# Mutating a nanobody against acyl-[acyl-carrier-protein]--UDP-N-acetylglucosamine O-acyltransferase

The target is acyl-[acyl-carrier-protein]--UDP-N-acetylglucosamine O-acyltransferase from Pseudomonadota, or possibly one domain of it.

Target sequence: MNVIHRSSIVDQKAILGTNIEIGPFCTVGPGVKIGNGCKLVSHVVLDGDTDIGDRNTFYPFAIIGAEPQDKKYQQ

Starting nanobody: EVQLQASGGGFVQPGGSLRLSCAASGATFDNVAMGWFRQAPGKEREFVSAILSDDPDWHYYADSVKGRFTISRDNSKNTVYLQMNSLRAEDTATYYCAWMRVYPGPRYDLYWGQGTQVTVSS

In silico complex, binder last:
């Protein structure tokens, strides 16, 4: 059973596992896949082609795949 | 543009207390979190605590500081405080204030203040 705070925006195309907790003001983009048992505490931004494994916790201000320039690609 | 002014760092003995302040200016407060991160020499920056502007009763602490640190917010001053009690040597770090707002689409603004040094030493 997933619990998603009403202030968070999860794209309909995003693929979510089970037992996910998403706290306030998180955003999850269309290319994102999130494994089972993950927790997004608050103000977590997941975007891009991002595949998150099981049982990860993202603390506030975590940003994955949303930066205009990915430092890995710009190296 | 949001500007963050952090203060309150210093030298303290183990078991002592300090109170950090972070004042935000040029900011709106809808959908905003403010919080604290810290970085010791040779380590990655780590999350300490965060609080929501829209619900000050919503707050979160890293396990390493639970029960010792308390985050609070003065709504009238757009200022966040971190009360640090029972300080230990491992709390020695530069403490950074952060401000984040999230928008649909997904877009975000994230601002960092200048660090304030906390040194816990006998």
């Amino acid at each position: 059973m997933n619990v998603i705070h009403r202030s968070s925006i999860v794209d309909q195309k995003a693929i979510l596992g089970t037992n996910i907790e998403i706290g306030p003001f998180c955003t999850v983009g269309p290319g994102v896949k999130i494994g089972n048992g993950c927790k997004l505490v608050s103000h977590v931004v997941l975007d891009g082609d991002t595949d998150i494994g099981d049982r990860n916790t993202f603390y506030p201000f975590a940003i994955i795949g949303a930066e205009p320039q990915d430092k890995k690609y710009q190296q | 543009e949001v500007q963050l002014q952090a203060s309150g760092g210093g030298f303290v003995q183990p078991g002592g207390s300090l109170r950090l302040s972070c004042a935000a200016s040029g900011a709106t407060f809808d959908n905003v979190a403010m919080g604290w991160f810290r970085q010791a020499p040779g380590k990655e920056r780590e999350f300490v605590s965060a609080i929501l502007s829209d619900d000050p009763d919503w707050h979160y602490y890293a396990d390493s500081v639970k029960g010792r640190f308390t985050i609070s917010r003065d709504n009238s001053k757009n200022t966040v405080y971190l009360q640090m009690n029972s300080l230990r040597a491992e709390d020695t770090a530069t403490y950074y204030c952060a401000w984040m707002r999230v928008y649909p689409g997904p877009r975000y603004d994230l601002y960092w203040g200048q660090g304030t040094q906390v040194t816990v030493s006998s």

The structures and binding outcomes here are all computed predictions, with no affinity measurements behind them.

## CDR1 and CDR3 around target His43 and Phe61

The starting nanobody (numbered sequentially) is our template, and the first variant adds N31L and G35I. Asn31 rests on target Phe25 and hydrogen-bonds through its backbone to target His43, while Gly35 only grazes target Phe61. In the prediction, the pair seems to hurt binding. The model cannot place this variant reliably, so there are no new contacts to explain why.

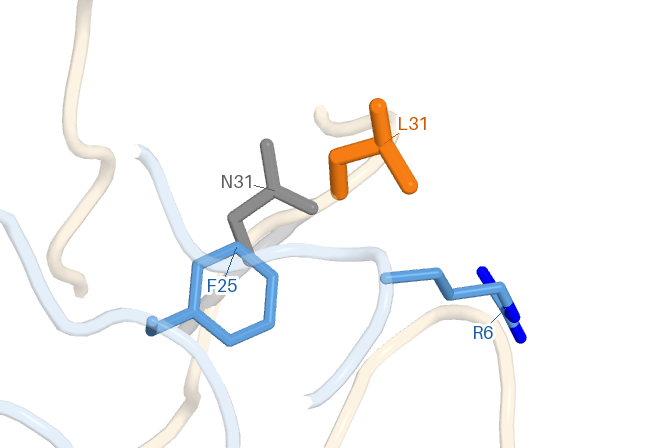
N31L near target Arg6 and Phe25, with the old side chain gray, the new one orange and target residues blue. The close-ups each come from a single predicted structure, whose polar contacts are dashed; some don't hold up in repeat predictions, and the text doesn't count them.

Next come G35R and Y108L. Gly35 sits at the edge of target Phe61, and Tyr108 in CDR3 lies against target Val45, Ile63 and Ala66. The predicted effect on binding is strongly unfavorable, and no dependable pose emerges. A long, charged arginine may not fit where glycine was, and leucine may cover the nonpolar patch less well, but the two effects cannot be separated.

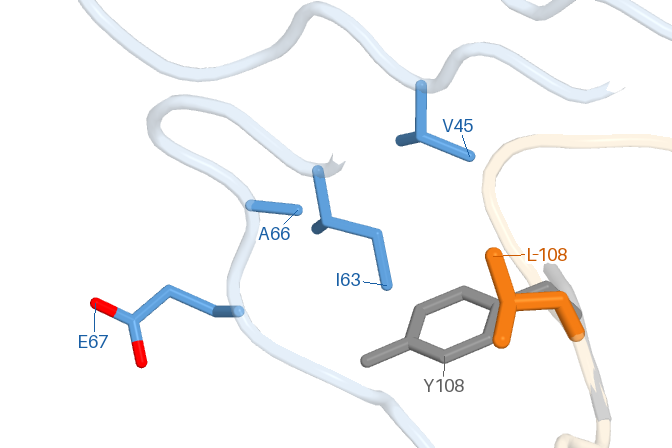
Y108L beside target Val45, Ile63, Ala66 and Glu67.

A33L and P106H alter CDR1 and CDR3 together. Ala33 touches target His43 and Phe61, with a backbone hydrogen bond to the histidine, and Pro106 meets target Thr27 and Asp47. The binder carrying both is predicted to underperform the template.

Leu33 adds target Pro60, but the backbones of binder residues 31 and 33 no longer bond to target His43. His106 trades target Asp47 for Ile9, which binder Pro104 releases. The larger side chains plausibly nudge their loops out of position.

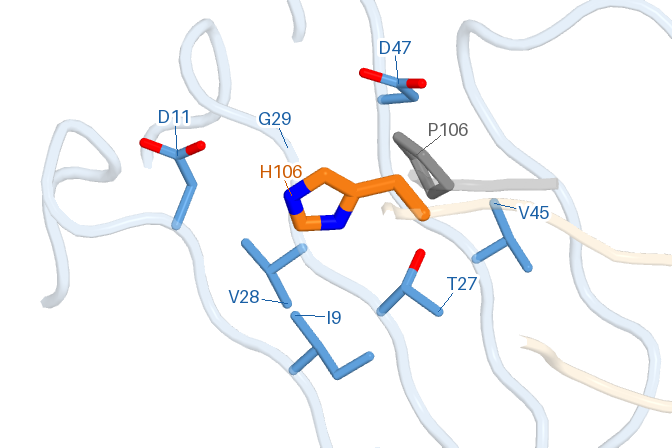
P106H among target Ile9, Thr27, Val45 and Asp47.

Now take P104G with Y108L. Pro104 sits on target Ile9, and Tyr108 covers target Val45, Ile63 and Ala66. Introduced into the template, these mutations are a predicted setback for binding. Without a trustworthy pose, I can only guess that a floppier loop, a missing aromatic ring or both are responsible.

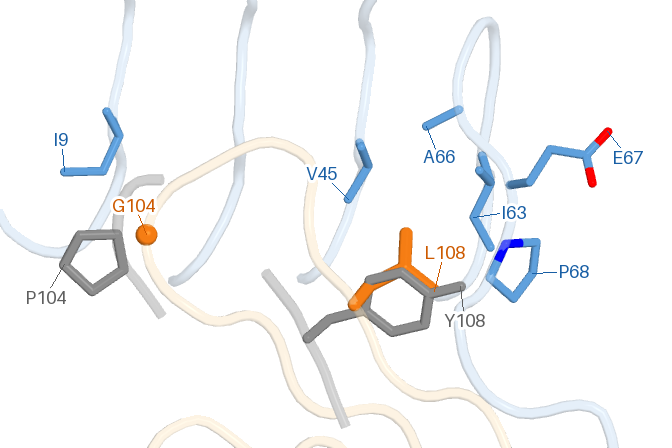
P104G and Y108L with target Ile9, Val45, Ile63 and Ala66.

A33F and M34L change neighbors in CDR1, where Ala33 nestles against target His43 and Phe61 and Met34 just brushes that phenylalanine. Going by the model, they seem to weaken binding. The binding geometry is uncertain and offers no explanation, though a phenyl ring may be too large for the alanine's space.

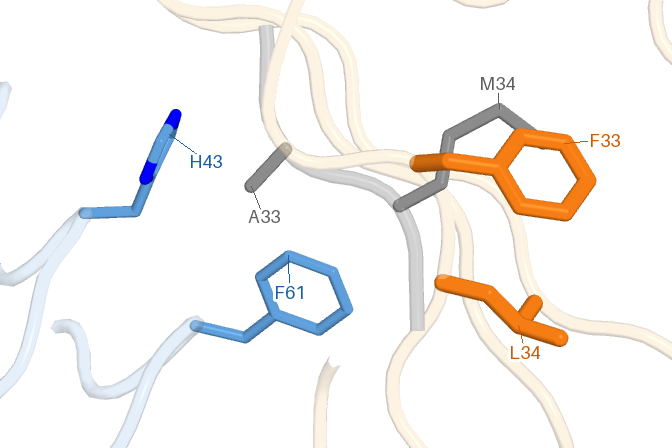
A33F and M34L next to target His43 and Phe61.

## The loops beside target Phe25

The next variant combines D54E and V102A. Asp54 in CDR2 hardly reaches target Phe25, and Val102 in CDR3 leans on target His43. The computed effect on binding is essentially null, so the template stays.

Glu54 remains peripheral, and Ala102 contacts target Phe25 instead. The backbone of binder Gly105 gains a hydrogen bond to target Thr27, while binder Trp58 and Pro104 lose target Ser42 and Ile9, respectively. The gains and losses may simply cancel.

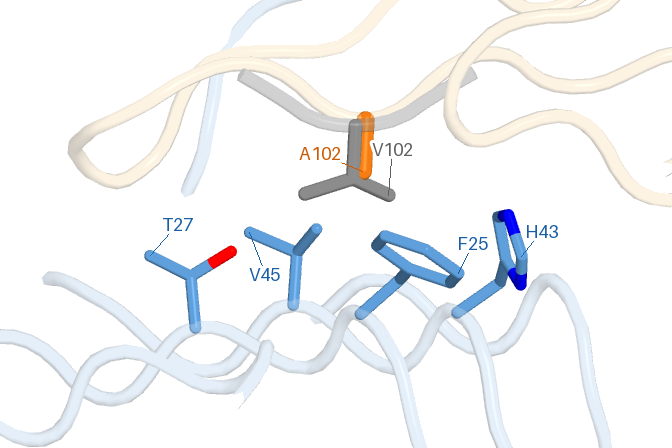
V102A near target Phe25, Thr27, His43 and Val45.

A33S and V102Y both replace residues that touch target His43, with Ala33 also meeting target Phe61. This variant falls short of the template in predicted binding. It has no reliable pose, so the cause is open: serine adds polarity beside an aromatic ring, and tyrosine adds considerable bulk near the histidine.

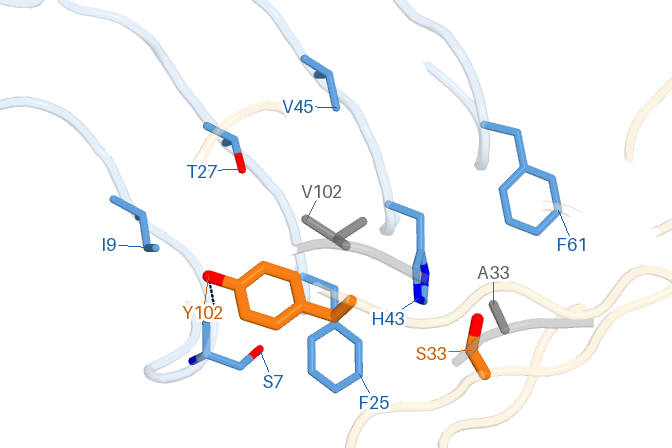
A33S and V102Y around target Phe25, Thr27, His43 and Phe61.

A33L returns, this time with N31D. Asn31 contacts target Phe25, Ala33 contacts target Phe61, and each backbone bonds to target His43. Put into this binder, the pair is expected to set binding back.

Asp31 largely lets go of target Phe25, Leu33 again reaches target Pro60, and the bonds to the histidine disappear. New contacts elsewhere, such as binder Leu52 on target Phe25, apparently do not compensate. Both Leu33 variants lose these bonds, which hints at crowding, although neither tests leucine alone.

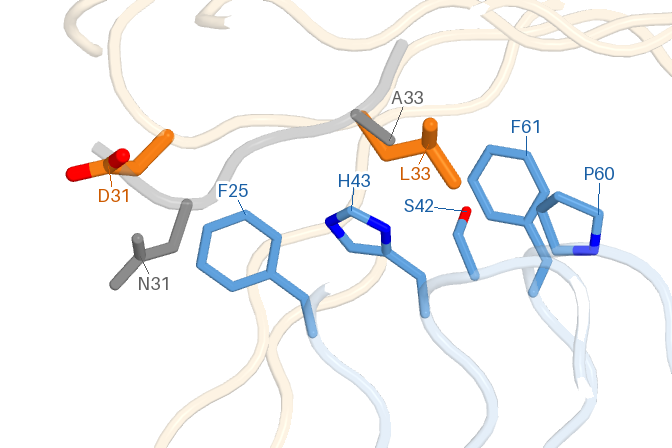
N31D and A33L with target Phe25, His43, Pro60 and Phe61.

## Target Thr27 and the hydrophobic patch around Phe61

Consider A50V with P106Q. Ala50 in CDR2 touches target Pro60, and Pro106 lies over target Thr27 and Asp47. In the model, these mutations seem to help binding, and the variant becomes the new template.

Val50 spans target Pro60 and Phe61. Gln106 hydrogen-bonds to target Thr27 and stretches across target Val28, Gly29, Val45 and Asp47. Binder Leu110 also picks up target Phe61, while binder Tyr108 gives up target Ala66. The likely benefit is fuller coverage, from a slightly larger hydrophobe, a long polar side chain that can follow the surface, or both.

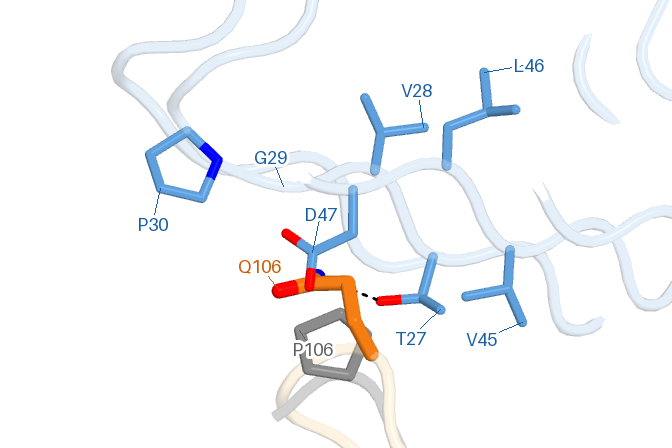
P106Q along target Thr27, Val28, Gly29, Val45 and Asp47.

On this template, the next mutations are M100A and L110M. Met100 lies among target His43, Phe61 and Ile63, and Leu110 touches the same phenylalanine. Their modelled effect on binding is unfavorable.

Ala100 keeps only target Phe61, which Met110 also retains but binder Val50 loses. The CDR1 backbone bonds to target His43 go too. Shortening Met100 may leave a cavity that unsettles its neighbors, though L110M could contribute.

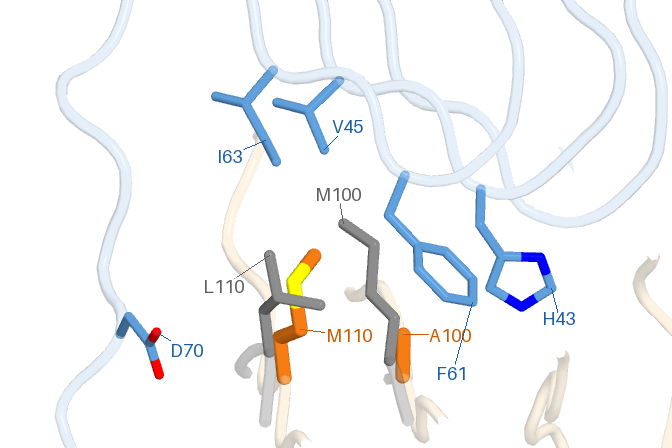
M100A and L110M by target His43, Phe61 and Ile63.

Y103D and Y108S each replace a CDR3 tyrosine. Tyr103 only skims target Thr27, whereas Tyr108 now rests on target Val45, Ile63 and Pro68. The resulting binder is predicted to underperform the template by a wide margin.

Asp103 finds no lasting partner, and Ser108 scarcely reaches target Ile63. The nanobody shifts on the target, and its Gln106 loses the hydrogen bond to target Thr27. I suspect uncovering the hydrophobic patch is costly, but the new charge may matter too.

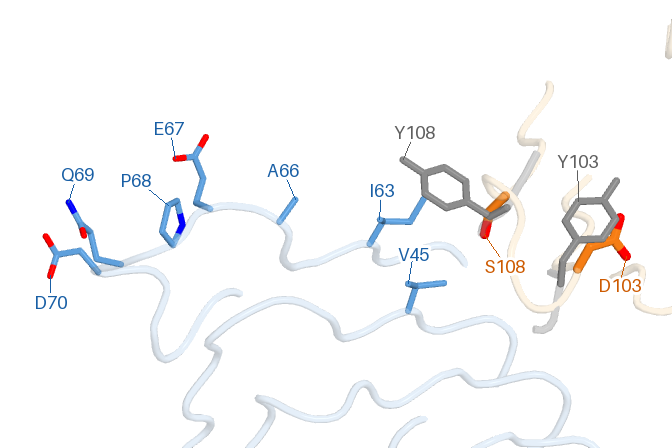
Y103D and Y108S near target Val45, Ile63, Ala66 and Pro68.

M100L and V102L swap one hydrophobe for another. Met100 contacts target His43, Phe61 and Ile63, and in this template Val102 contacts target Thr27, His43 and Val45. Introduced together, the leucines are a step back for predicted binding.

Leu100 holds only target Phe61, Leu102 makes just glancing contacts, and CDR1 loses its bonds to target His43. Binder Tyr103 and Arg107 do pick up target Gln69 and Pro68, respectively. Shape probably matters here, since leucine is branched where methionine is slender, and it is longer than valine.

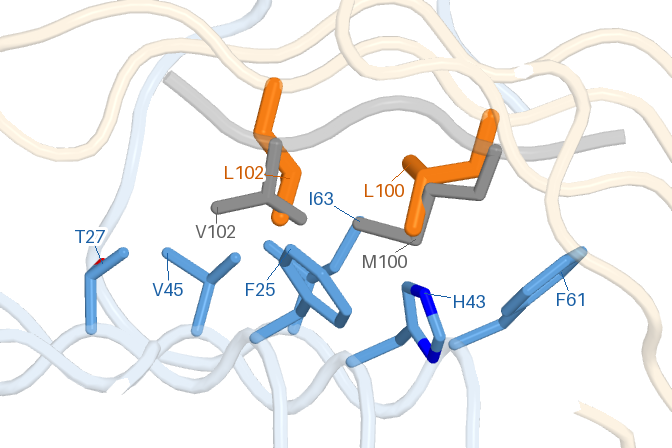
M100L and V102L among target Phe25, His43, Val45, Phe61 and Ile63.

N31L is now paired with L110V. Asn31 meets target Phe25 and bonds to target His43, while Leu110 sits against target Phe61. By the calculation, the combination seems to hurt binding.

Leu31 keeps the packing but loses the hydrogen bond. That bond comes from the backbone, so any effect of the side chain is presumably through loop shape. Val110 makes only faint contact, and binder Val50 slips off target Phe61, although binder Trp112 gains it.

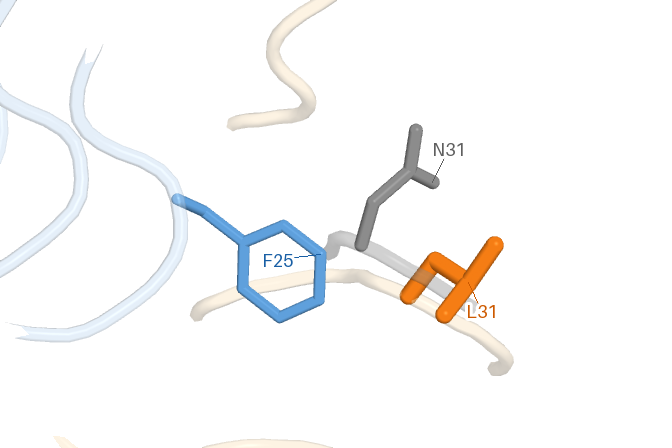
N31L beside target Phe25.

V50A and Q106G trim Val50, which touches target Pro60 and Phe61, and Gln106, which bonds to target Thr27 and covers the surface around it. The expected effect on binding is unfavorable.

Ala50 still reaches both of its partners, but Gly106 retains only a trace of contact with target Thr27. Binder Trp58 also loses target Val41 and Ser42. This suggests the glutamine is the bigger loss, without isolating it.

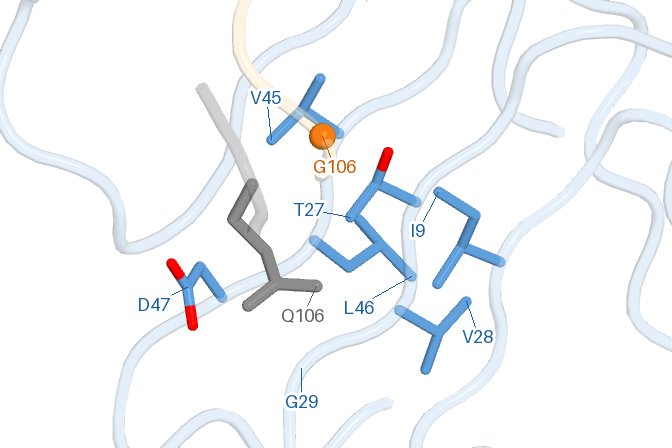
Q106G with target Thr27, Val28, Gly29, Val45 and Asp47.

## CDR3 and CDR2 on either side of target His43

Next are V102T and Y108W. Val102 lies against target Thr27, His43 and Val45, and Tyr108 against target Val45, Ile63 and Pro68. The binder carrying them is predicted to far outperform the template, and it takes over that role.

Thr102 stays on target His43 and hydrogen-bonds to the backbone of target Phe25. Trp108 covers target Val45 and Ile63. Threonine offers a hydroxyl in roughly valine's shape, and the broad indole may bury the aliphatic patch better, so either could drive the gain. Binder Gln106 loses its bond to target Thr27, which therefore looks dispensable.

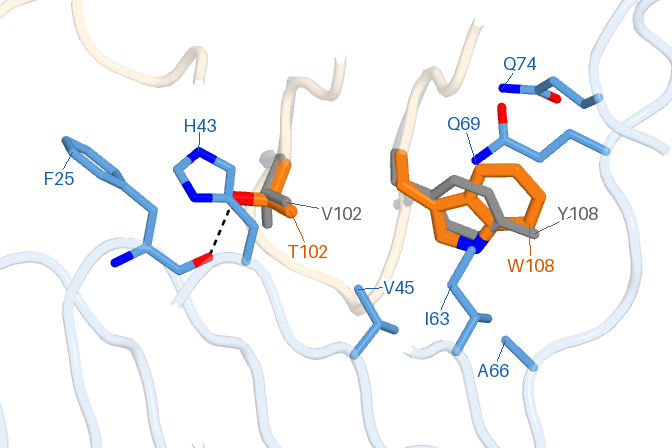
V102T and Y108W against target Phe25, His43, Val45 and Ile63.

L52F and P104R go into this updated template, where Leu52 rests on target Pro24 and Pro104 on target Ile9. Together they are a major setback for predicted binding.

Phe52 moves onto target Phe25 and His43, Arg104 has no stable contact, and CDR1 loses its backbone bonds to the histidine. The new ring may intrude on CDR1's site, while arginine is probably a poor substitute for a rigid proline beside an isoleucine.

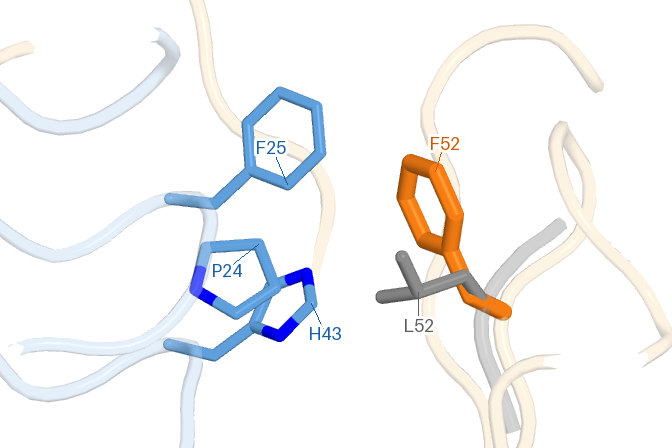
L52F near target Pro24, Phe25 and His43.

## The interface as a whole

The best design carries A50V, V102T, P106Q and Y108W, and it is predicted to bind far better than the starting nanobody.

Final sequence: EVQLQASGGGFVQPGGSLRLSCAASGATFDNVAMGWFRQAPGKEREFVSVILSDDPDWHYYADSVKGRFTISRDNSKNTVYLQMNSLRAEDTATYYCAWMRTYPGQRWDLYWGQGTQVTVSS

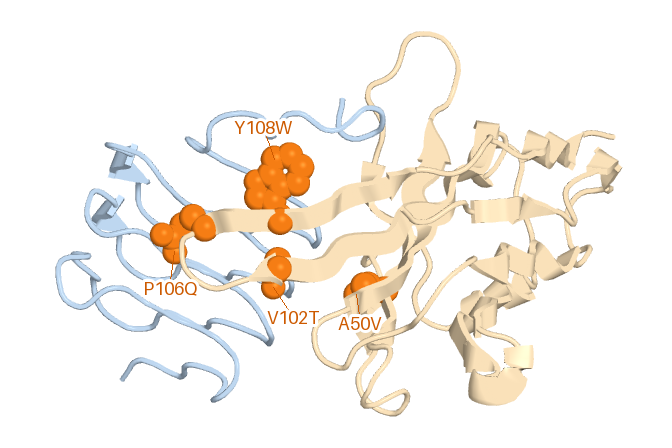
The final complex, with the target pale blue, the binder pale orange and side chains that differ from the start as orange spheres.

Because the mutations come in pairs, preferences at single positions are inferences. The predictions favor a close hydrophobic fit around target Phe61, supplied by binder Ala33, Phe37, Val50, Ala98, Met100 and Leu110. Alongside it, the aromatics at binder Phe47, Trp58 and Tyr60 together cover target Pro24, Val41, Tyr59 and Pro60, although no variant tests them.

At target His43, the models favor keeping binder Asn31 and a small Ala33, with their backbone hydrogen bonds intact. In CDR3, they favor a flexible Met100, a compact hydrogen-bonding Thr102, Pro104 on target Ile9, a long polar Gln106 near target Thr27, and a large aromatic at 108 over target Val45 and Ile63.

The predictions argue against extra bulk at binder positions 33, 35, 52 and 102, against replacing Pro104 with glycine or arginine, and against shortening residues 100, 106, 108 or 110. New contacts at the rim are a poor trade for CDR1's hold on target His43: every variant seen to lose a hydrogen bond there is predicted to bind worse.